Q: What is the target?

A: It is an anti-sigma factor antagonist from Acidobacteriota, possibly one domain of the protein. The binder is a nanobody, and both chains are numbered sequentially. All structures and binding effects here are computed, not observed.

Q: These are the sequences.

Target: MRITARFADDIAIVSLSGKFLAGSDGPYLRQKVKDFIDAGTKKLVIDFADVPYIDSTGLGFLAGTRVTAQNASVRMVLSNINVHVRKILDDVKLSQFFVIAPDEAAALAKVNELEPATPDSPPEAAAPKPRGRKAAANPTEPS

Starting nanobody: QVQLVESGGGLVQPGRSLRLSCAASGYTISDDVMAWYRQAPGKQRELVASILGESLAVYADSVKGRFTISRDNGKNTVYLQMNSLKPEDTAVYYCNVILKGYWGQGTQVTVSS

In silico complex, binder last:
Amino acid sequence: MRITARFADDIAIVSLSGKFLAGSDGPYLRQKVKDFIDAGTKKLVIDFADVPYIDSTGLGFLAGTRVTAQNASVRMVLSNINVHVRKILDDVKLSQFFVIAPDEAAALAKVNELEPATPDSPPEAAAPKPRGRKAAANPTEPS
Amino acid sequence: QVQLVESGGGLVQPGRSLRLSCAASGYTISDDVMAWYRQAPGKQRELVASILGESLAVYADSVKGRFTISRDNGKNTVYLQMNSLKPEDTAVYYCNVILKGYWGQGTQVTVSS
């Protein structure tokens, strides 16, 4: 998998190309994101336009990246998730941890609208996650 | 060998609480997405709660507000606090490392008067 990065204003865009599999791809993505965070980046888009497939190792690095962004108060949006990658995320119940936009323009708009990342989900009145399989962002006390 | 061992299940009356534990051995779970699933007789296994990092938790609608997932990475253990238990919560509860496919043997929770 090839990884490239660029900026649109103050937004770091990390474009992935190829299958997201075991090996050096995950550590390299994590290091790239960490470098942007260390440089003060607060808005991150990870672009999947050229990613046809992801395995469990790639999912692990993506999940780790989400935690790293959360801990650094970095807003993160995934863009251009195809139906196969989306099904993999849904099947392993990871999609609920990510904000997903259909394309780069939507992702750039969305990352500007997000609140700075917080440890907990915000207590929103509307559905807290993707429609269909609701995961509430209600108060921290489960009943 | 990787083992996940659930404990803390039992028979309780409606409205009471239980705390489930899942201790991992042979594998360090600190960086993994951990989950609790349950399976009632005649039903498919369903996700109850999952946790990413220390604070990012997702719950099934049926348990939201009543159950809390947490982890103690120092003990290599994940927990499920189950409050205000209902007969509908009766199931075998399984711990799972979502991305590795490791499963525990399950612990029975029975909520009945």
């Amino acid at each position: 998998m090839r990884i490239t990065a660029r900026f649109a204003d103050d937004i770091a865009i990390v474009s992935l190309s190829g299958k997201f599999l075991a090996g050096s791809d995950g550590p390299y993505l994590r290091q790239k994101v960490k470098d942007f965070i260390d440089a003060g980046t607060k808005k991150l888009v990870i672009d999947f336009a050229d990613v046809p497939y992801i395995d469990s190792t790639g999912l692990g690095f993506l999940a780790g990246t989400r935690v790293t962004a959360q801990n650094a108060s970095v807003r993160m949006v995934l863009s251009n998730i195809n139906v196969h990658v989306r099904k993999i995320l849904d099947d392993v119940k990871l999609s609920q941890f990510f904000v997903i936009a259909p394309d780069e323009a939507a992702a750039l708009a969305k990352v500007n609208e997000l609140e700075p990342a917080t440890p907990d989900s915000p207590p929103e009145a509307a559905a807290p996650k993707p429609r269909g399989r609701k995961a509430a962002a209600n108060p921290t006390e489960p009943s | 060998q990787v083992q996940l061992v659930e404990s803390g299940g039992g028979l309780v009356q409606p409205g009471r609480s239980l705390r489930l534990s899942c201790a991992a051995s042979g594998y360090t779970i600190s960086d993994d997405v951990m989950a609790w699933y349950r399976q009632a007789p005649g039903k498919q296994r369903e996700l109850v709660a999952s946790i990413l990092g220390e604070s990012l938790a997702v719950y099934a609608d049926s348990v939201k507000g009543r159950f809390t997932i947490s982890r103690d990475n120092g003990k290599n253990t994940v927990y499920l606090q189950m409050n205000s238990l209902k007969p509908e919560d009766t199931a075998v509860y399984y711990c799972n490392v979502i991305l590795k496919g490791y499963w525990g043997q399950g612990t029975q929770v029975t909520v009945s008067s």

Where do they meet?

A: Mainly on a helical surface that includes the target's Ala63, Arg66, Val67, Val92, Leu94 and Phe97. Each candidate mutates the nanobody and is compared with the running best.

Q: What does Val58Ala do in CDR2, where valine rests against the target's Gln96 and Phe97?

A: Predicted affinity rises, making this the running best. Alanine keeps both contacts as the pose shifts, so a smaller side chain may let the surfaces settle together.

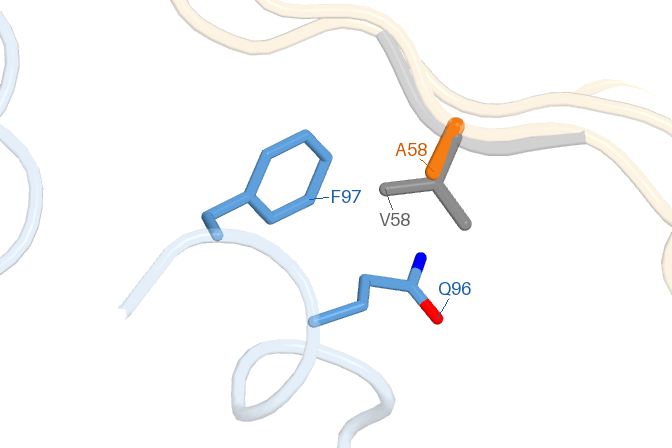
Val58Ala beside the target's Gln96 and Phe97, with the old side chain gray, the new one orange and target residues blue. Throughout, dashed lines are the polar contacts of just the one model drawn; only those that persist from model to model count as bonds in the text.

Q: Suppose Ala58Val, at that same spot, joins Ile98Val in CDR3, where isoleucine touches the target's Val92?

A: The candidate ranks lower, and its placement is uncertain. Restoring valine undoes the earlier gain, so the shorter residue at 98 cannot be judged separately.

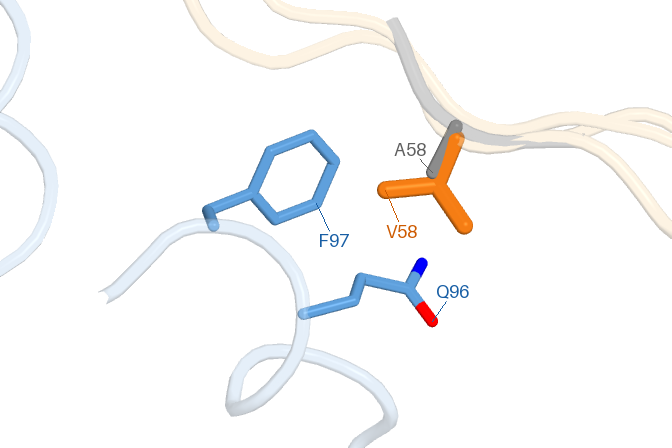
Ala58Val with the target's Gln96 and Phe97.

Q: CDR3's Leu99 lies against the target's Leu59, Val92 and Leu94. What about Leu99Ala?

A: Predicted affinity falls, and no reliable pose emerges. In this design, leucine's hydrophobic contacts may be needed to hold the nanobody in place.

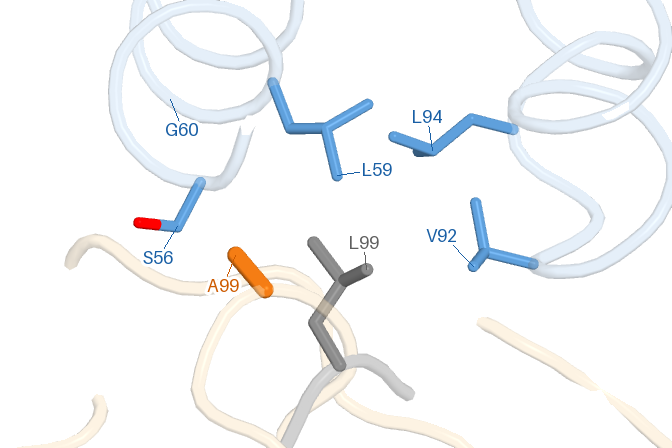
Leu99Ala near the target's Leu59, Val92 and Leu94.

Q: And Ser55Arg, where the CDR2 serine hydrogen-bonds to the target's Asp120?

A: The ranking is about level, so serine stays. In a shifted pose, arginine leans on Asp120 and a backbone hydrogen bond links them. No salt bridge appears despite the opposite charges, which may explain the lack of gain.

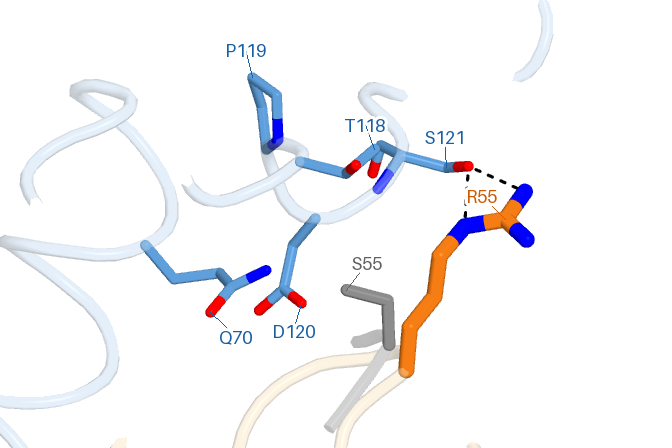
Ser55Arg near the target's Pro119, Asp120 and Ser121.

Q: CDR2's Leu52 nestles among the target's Ala63, Arg66, Val67 and Phe97. How does Leu52Asn fare?

A: It ranks far lower, with no dependable placement. Asparagine is similar in size but polar, and probably suits this largely hydrophobic patch poorly.

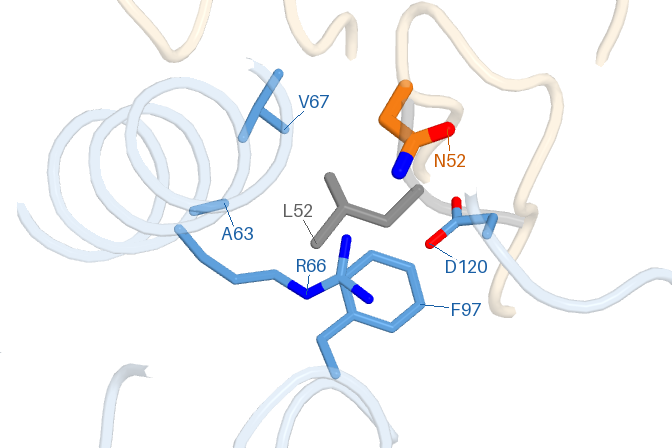
Leu52Asn with the target's Ala63, Arg66, Val67 and Phe97.

Q: What about Gly26Gln in CDR1, where glycine makes no lasting contact?

A: Predicted affinity is essentially unchanged, and the mutation is left behind. The pose shifts, but glutamine also finds no steady partner, apparently lying outside the interface.

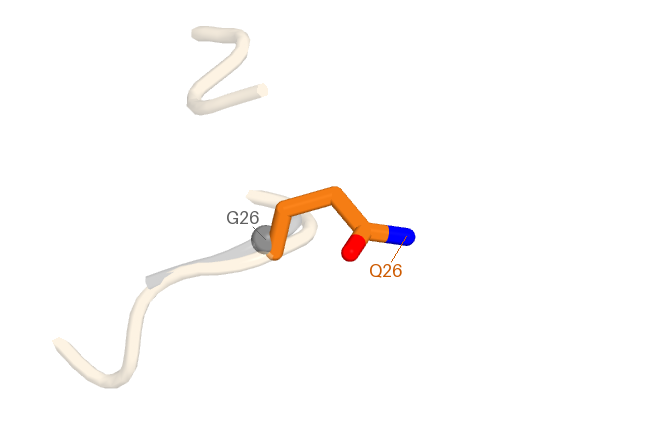
Gly26Gln, with no target residue near enough to draw.

Q: Take Leu52Val with Leu56Tyr. Leu52 fills the patch just described, while Leu56, also in CDR2, meets the target's Arg66, Gln70 and Phe97.

A: Predicted affinity falls sharply, and the pose becomes unreliable. Valine may reach too little of the patch, or tyrosine may crowd its neighbors; this pair cannot tell us which.

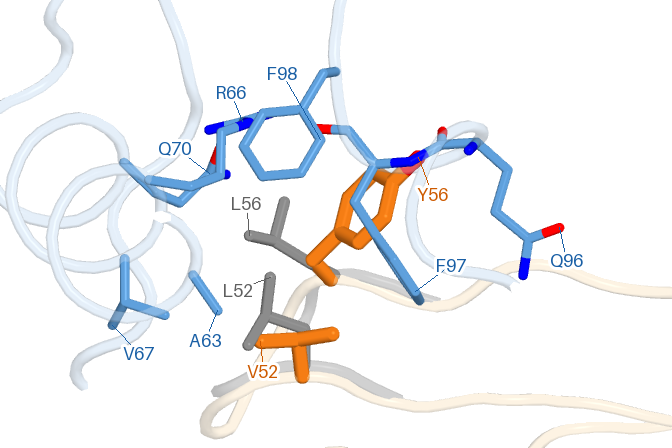
Leu52Val and Leu56Tyr near the target's Ala63, Arg66, Val67, Gln70 and Phe97.

Q: What about Val33Tyr with Glu54Tyr? CDR1's Val33 touches the target's Leu94 and Phe97, while CDR2's Glu54 lies against Asp120 and shares a backbone hydrogen bond with it.

A: This candidate ranks higher and becomes the running best. Tyr33 keeps valine's partners, adds contact with Lys93, and hydrogen-bonds to the target's backbone at Val92 and Lys93. Tyr54 keeps the Asp120 interactions and extends along Ser121 and Pro122. The pose shifts, and the nanobody's Ser50 leaves Phe97.

The new hydrogen bonds could help, as could removing a negative charge beside Asp120, but neither mutation can take sole credit.

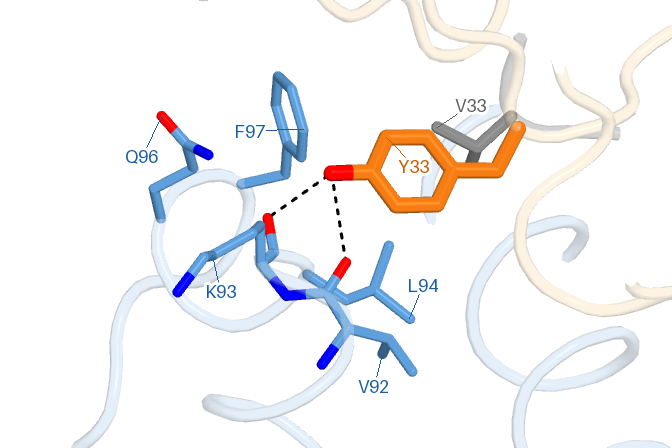
Val33Tyr with the target's Val92, Lys93, Leu94 and Phe97.

Q: And Leu52Val alone, with leucine still against the target's Ala63, Arg66, Val67 and Phe97?

A: It ranks far lower, without a trustworthy pose. Hydrophobicity alone seems insufficient: valine is shorter and branches nearer the backbone, so it probably cannot fill leucine's space.

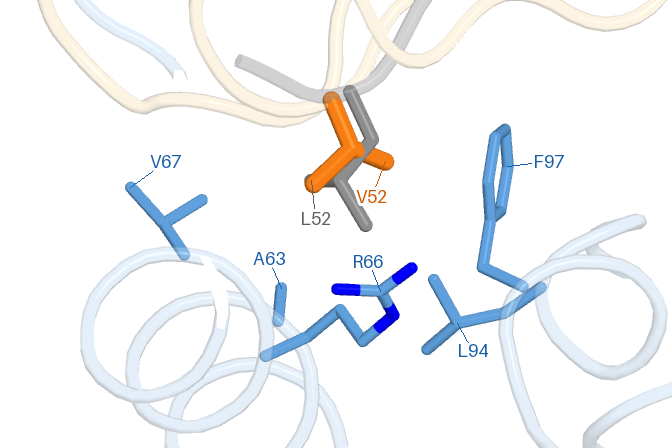
Leu52Val beside the target's Ala63, Arg66, Val67 and Phe97.

Q: Consider Tyr33Leu with Leu99Gly. Tyr33 has those backbone hydrogen bonds, and Leu99 now touches the target's Leu59 and Val92.

A: Predicted affinity falls steeply. Leu33 still meets Leu94 and Phe97 but loses the hydrogen bonds and the Lys93 contact, while Gly99 only grazes Ser56 and Leu59. The shifted pose gains a salt bridge from the nanobody's Asp31 to the target's Arg30, apparently too little compensation. Either mutation could be responsible.

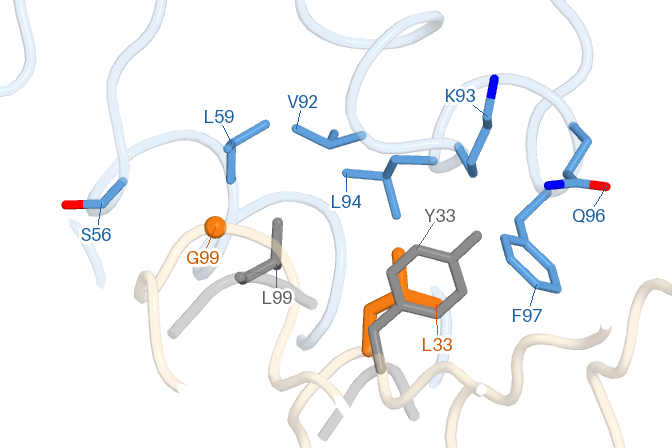
Tyr33Leu and Leu99Gly near the target's Ser56, Leu59, Val92, Lys93, Leu94 and Phe97.

Q: Ser55 now hydrogen-bonds to the target's Asp120, including through backbone. What does Ser55Gly do?

A: The candidate ranks far lower. The pose moves, and glycine holds no steady contact. Since arginine was tolerated earlier, the hydroxyl itself may matter less than keeping a link to Asp120, which glycine's flexibility could disrupt.

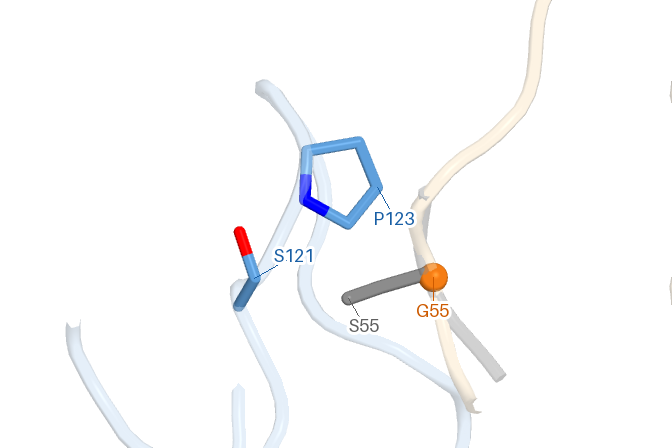
Ser55Gly with the target's Ser121 and Pro123.

Q: What does Leu99Ala do in the current design, where leucine contacts the target's Leu59 and Val92?

A: Predicted affinity rises greatly, giving a new running best. Alanine only brushes Ser56, Leu59 and Gly60, but the nanobody repositions. Its Tyr33 and framework Leu47 now press against Val92, and its Asp31 forms a salt bridge with Arg30, though its Ala58 leaves Gln96.

The same mutation ranked lower before the two tyrosines arrived. Plausibly they now anchor the interface, so trimming leucine allows a better fit instead of removing needed support.

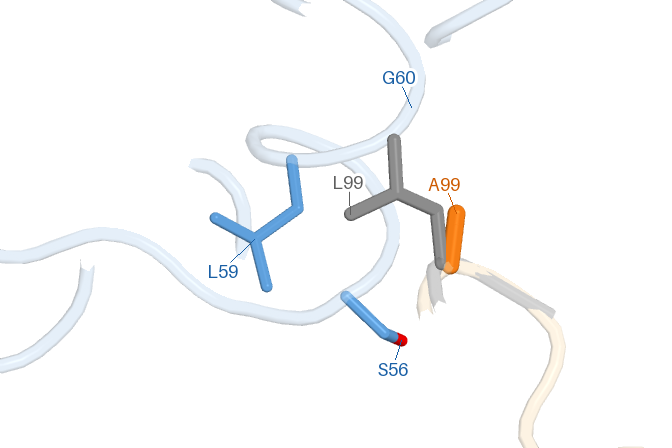
Leu99Ala beside the target's Ser56, Leu59 and Gly60.

Q: How about Leu52Tyr with Tyr59Phe? Leu52 meets the target's Ala63, Arg66 and Val67, while CDR2's Tyr59 just skims Lys93.

A: That ranks far lower. Tyr52 hydrogen-bonds to Arg30 and touches Ala63, Gly64 and Val67, while Phe59 still skims Lys93. In the shifted pose, Tyr33 gains Ala63 but loses Phe97 and its hydrogen bond to Lys93, and Ile98 leaves Val92. The bulky ring at 52 may displace these contacts, though the pair does not isolate it.

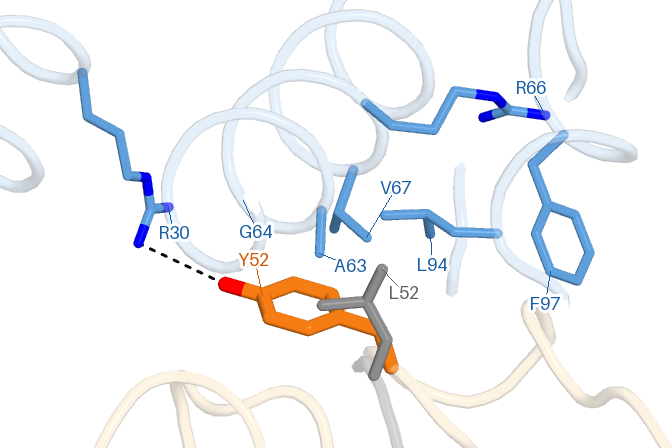
Leu52Tyr near the target's Arg30, Ala63, Gly64, Arg66 and Val67.

Q: And Ser30Gly with Tyr59Phe, given that CDR1's Ser30 has no steady partner and Tyr59 only grazes the target's Lys93?

A: Predicted affinity holds about steady, so neither is kept. Both positions remain peripheral, and the nanobody's Ala58 regains contact with Gln96 without evident benefit.

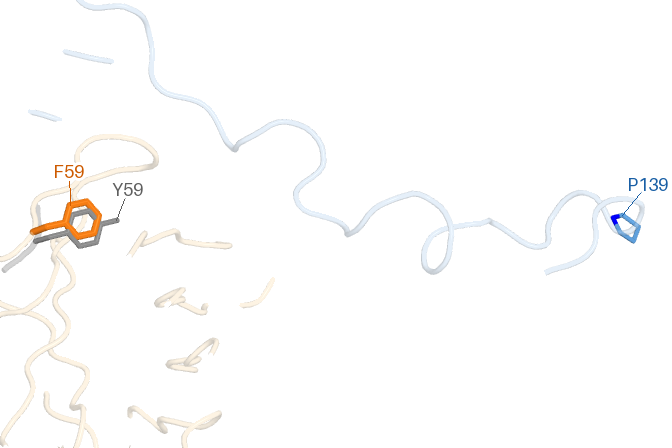
Tyr59Phe with the target's Pro139.

Q: What about Tyr59Phe alone, at that light contact with Lys93?

A: It ranks about the same and is not adopted. Phenylalanine touches Lys93 just as lightly, so the hydroxyl seems dispensable. This points to Leu52Tyr as the cause of the earlier pair's large drop.

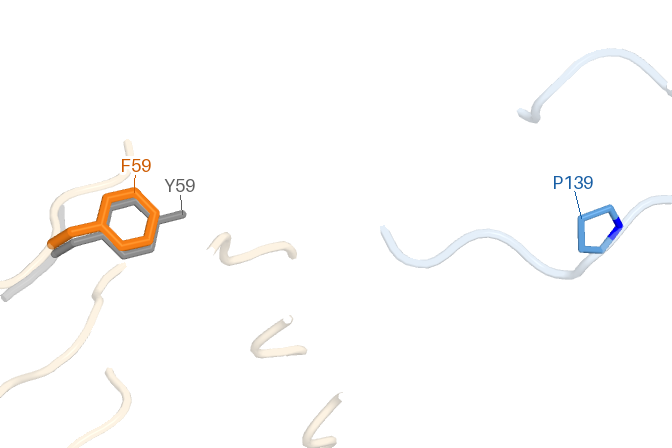
Tyr59Phe on its own, with the target's Pro139.

Q: Which design is best overall?

A: The one carrying Val33Tyr, Glu54Tyr, Val58Ala and Leu99Ala. It ranks far higher than the start, and its interface is predicted with confidence.

Final nanobody: QVQLVESGGGLVQPGRSLRLSCAASGYTISDDYMAWYRQAPGKQRELVASILGYSLAAYADSVKGRFTISRDNGKNTVYLQMNSLKPEDTAVYYCNVIAKGYWGQGTQVTVSS

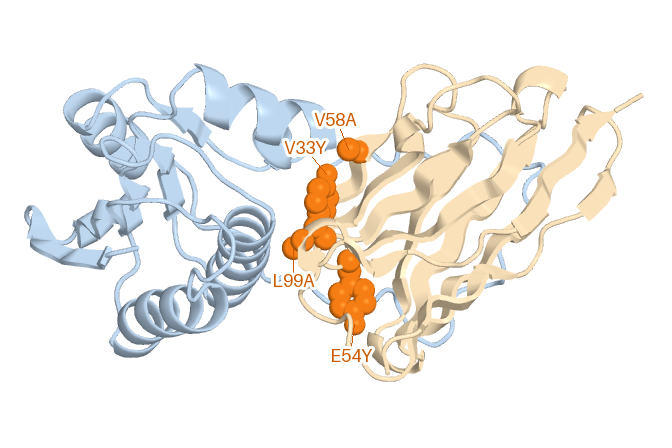
The final complex, with the target pale blue, the nanobody pale orange and the mutated side chains as orange spheres.

Q: What does this target want from a binder?

A: The predictions favor leucine at nanobody position 52, against the target's Ala63, Arg66 and Val67. They favor the tyrosine pair too: Tyr33 covers Val92, Leu94 and Phe97 while hydrogen-bonding to the target's backbone, and Tyr54 follows the loop from Asp120 to Pro123, with Ser55 holding Asp120.

The nanobody's Leu47, Leu56 and Ile98 add hydrophobic contact, and its Asp31 pairs with Arg30, though none is tested alone. Small alanine is favored at 58, and at 99 once the tyrosines are present. The mutations tried at 26, 30 and 59 make little difference.

The predictions argue against polar, shorter or bulkier replacements for Leu52, glycine at 55, and trimming Leu99 before the rest of the interface can support it.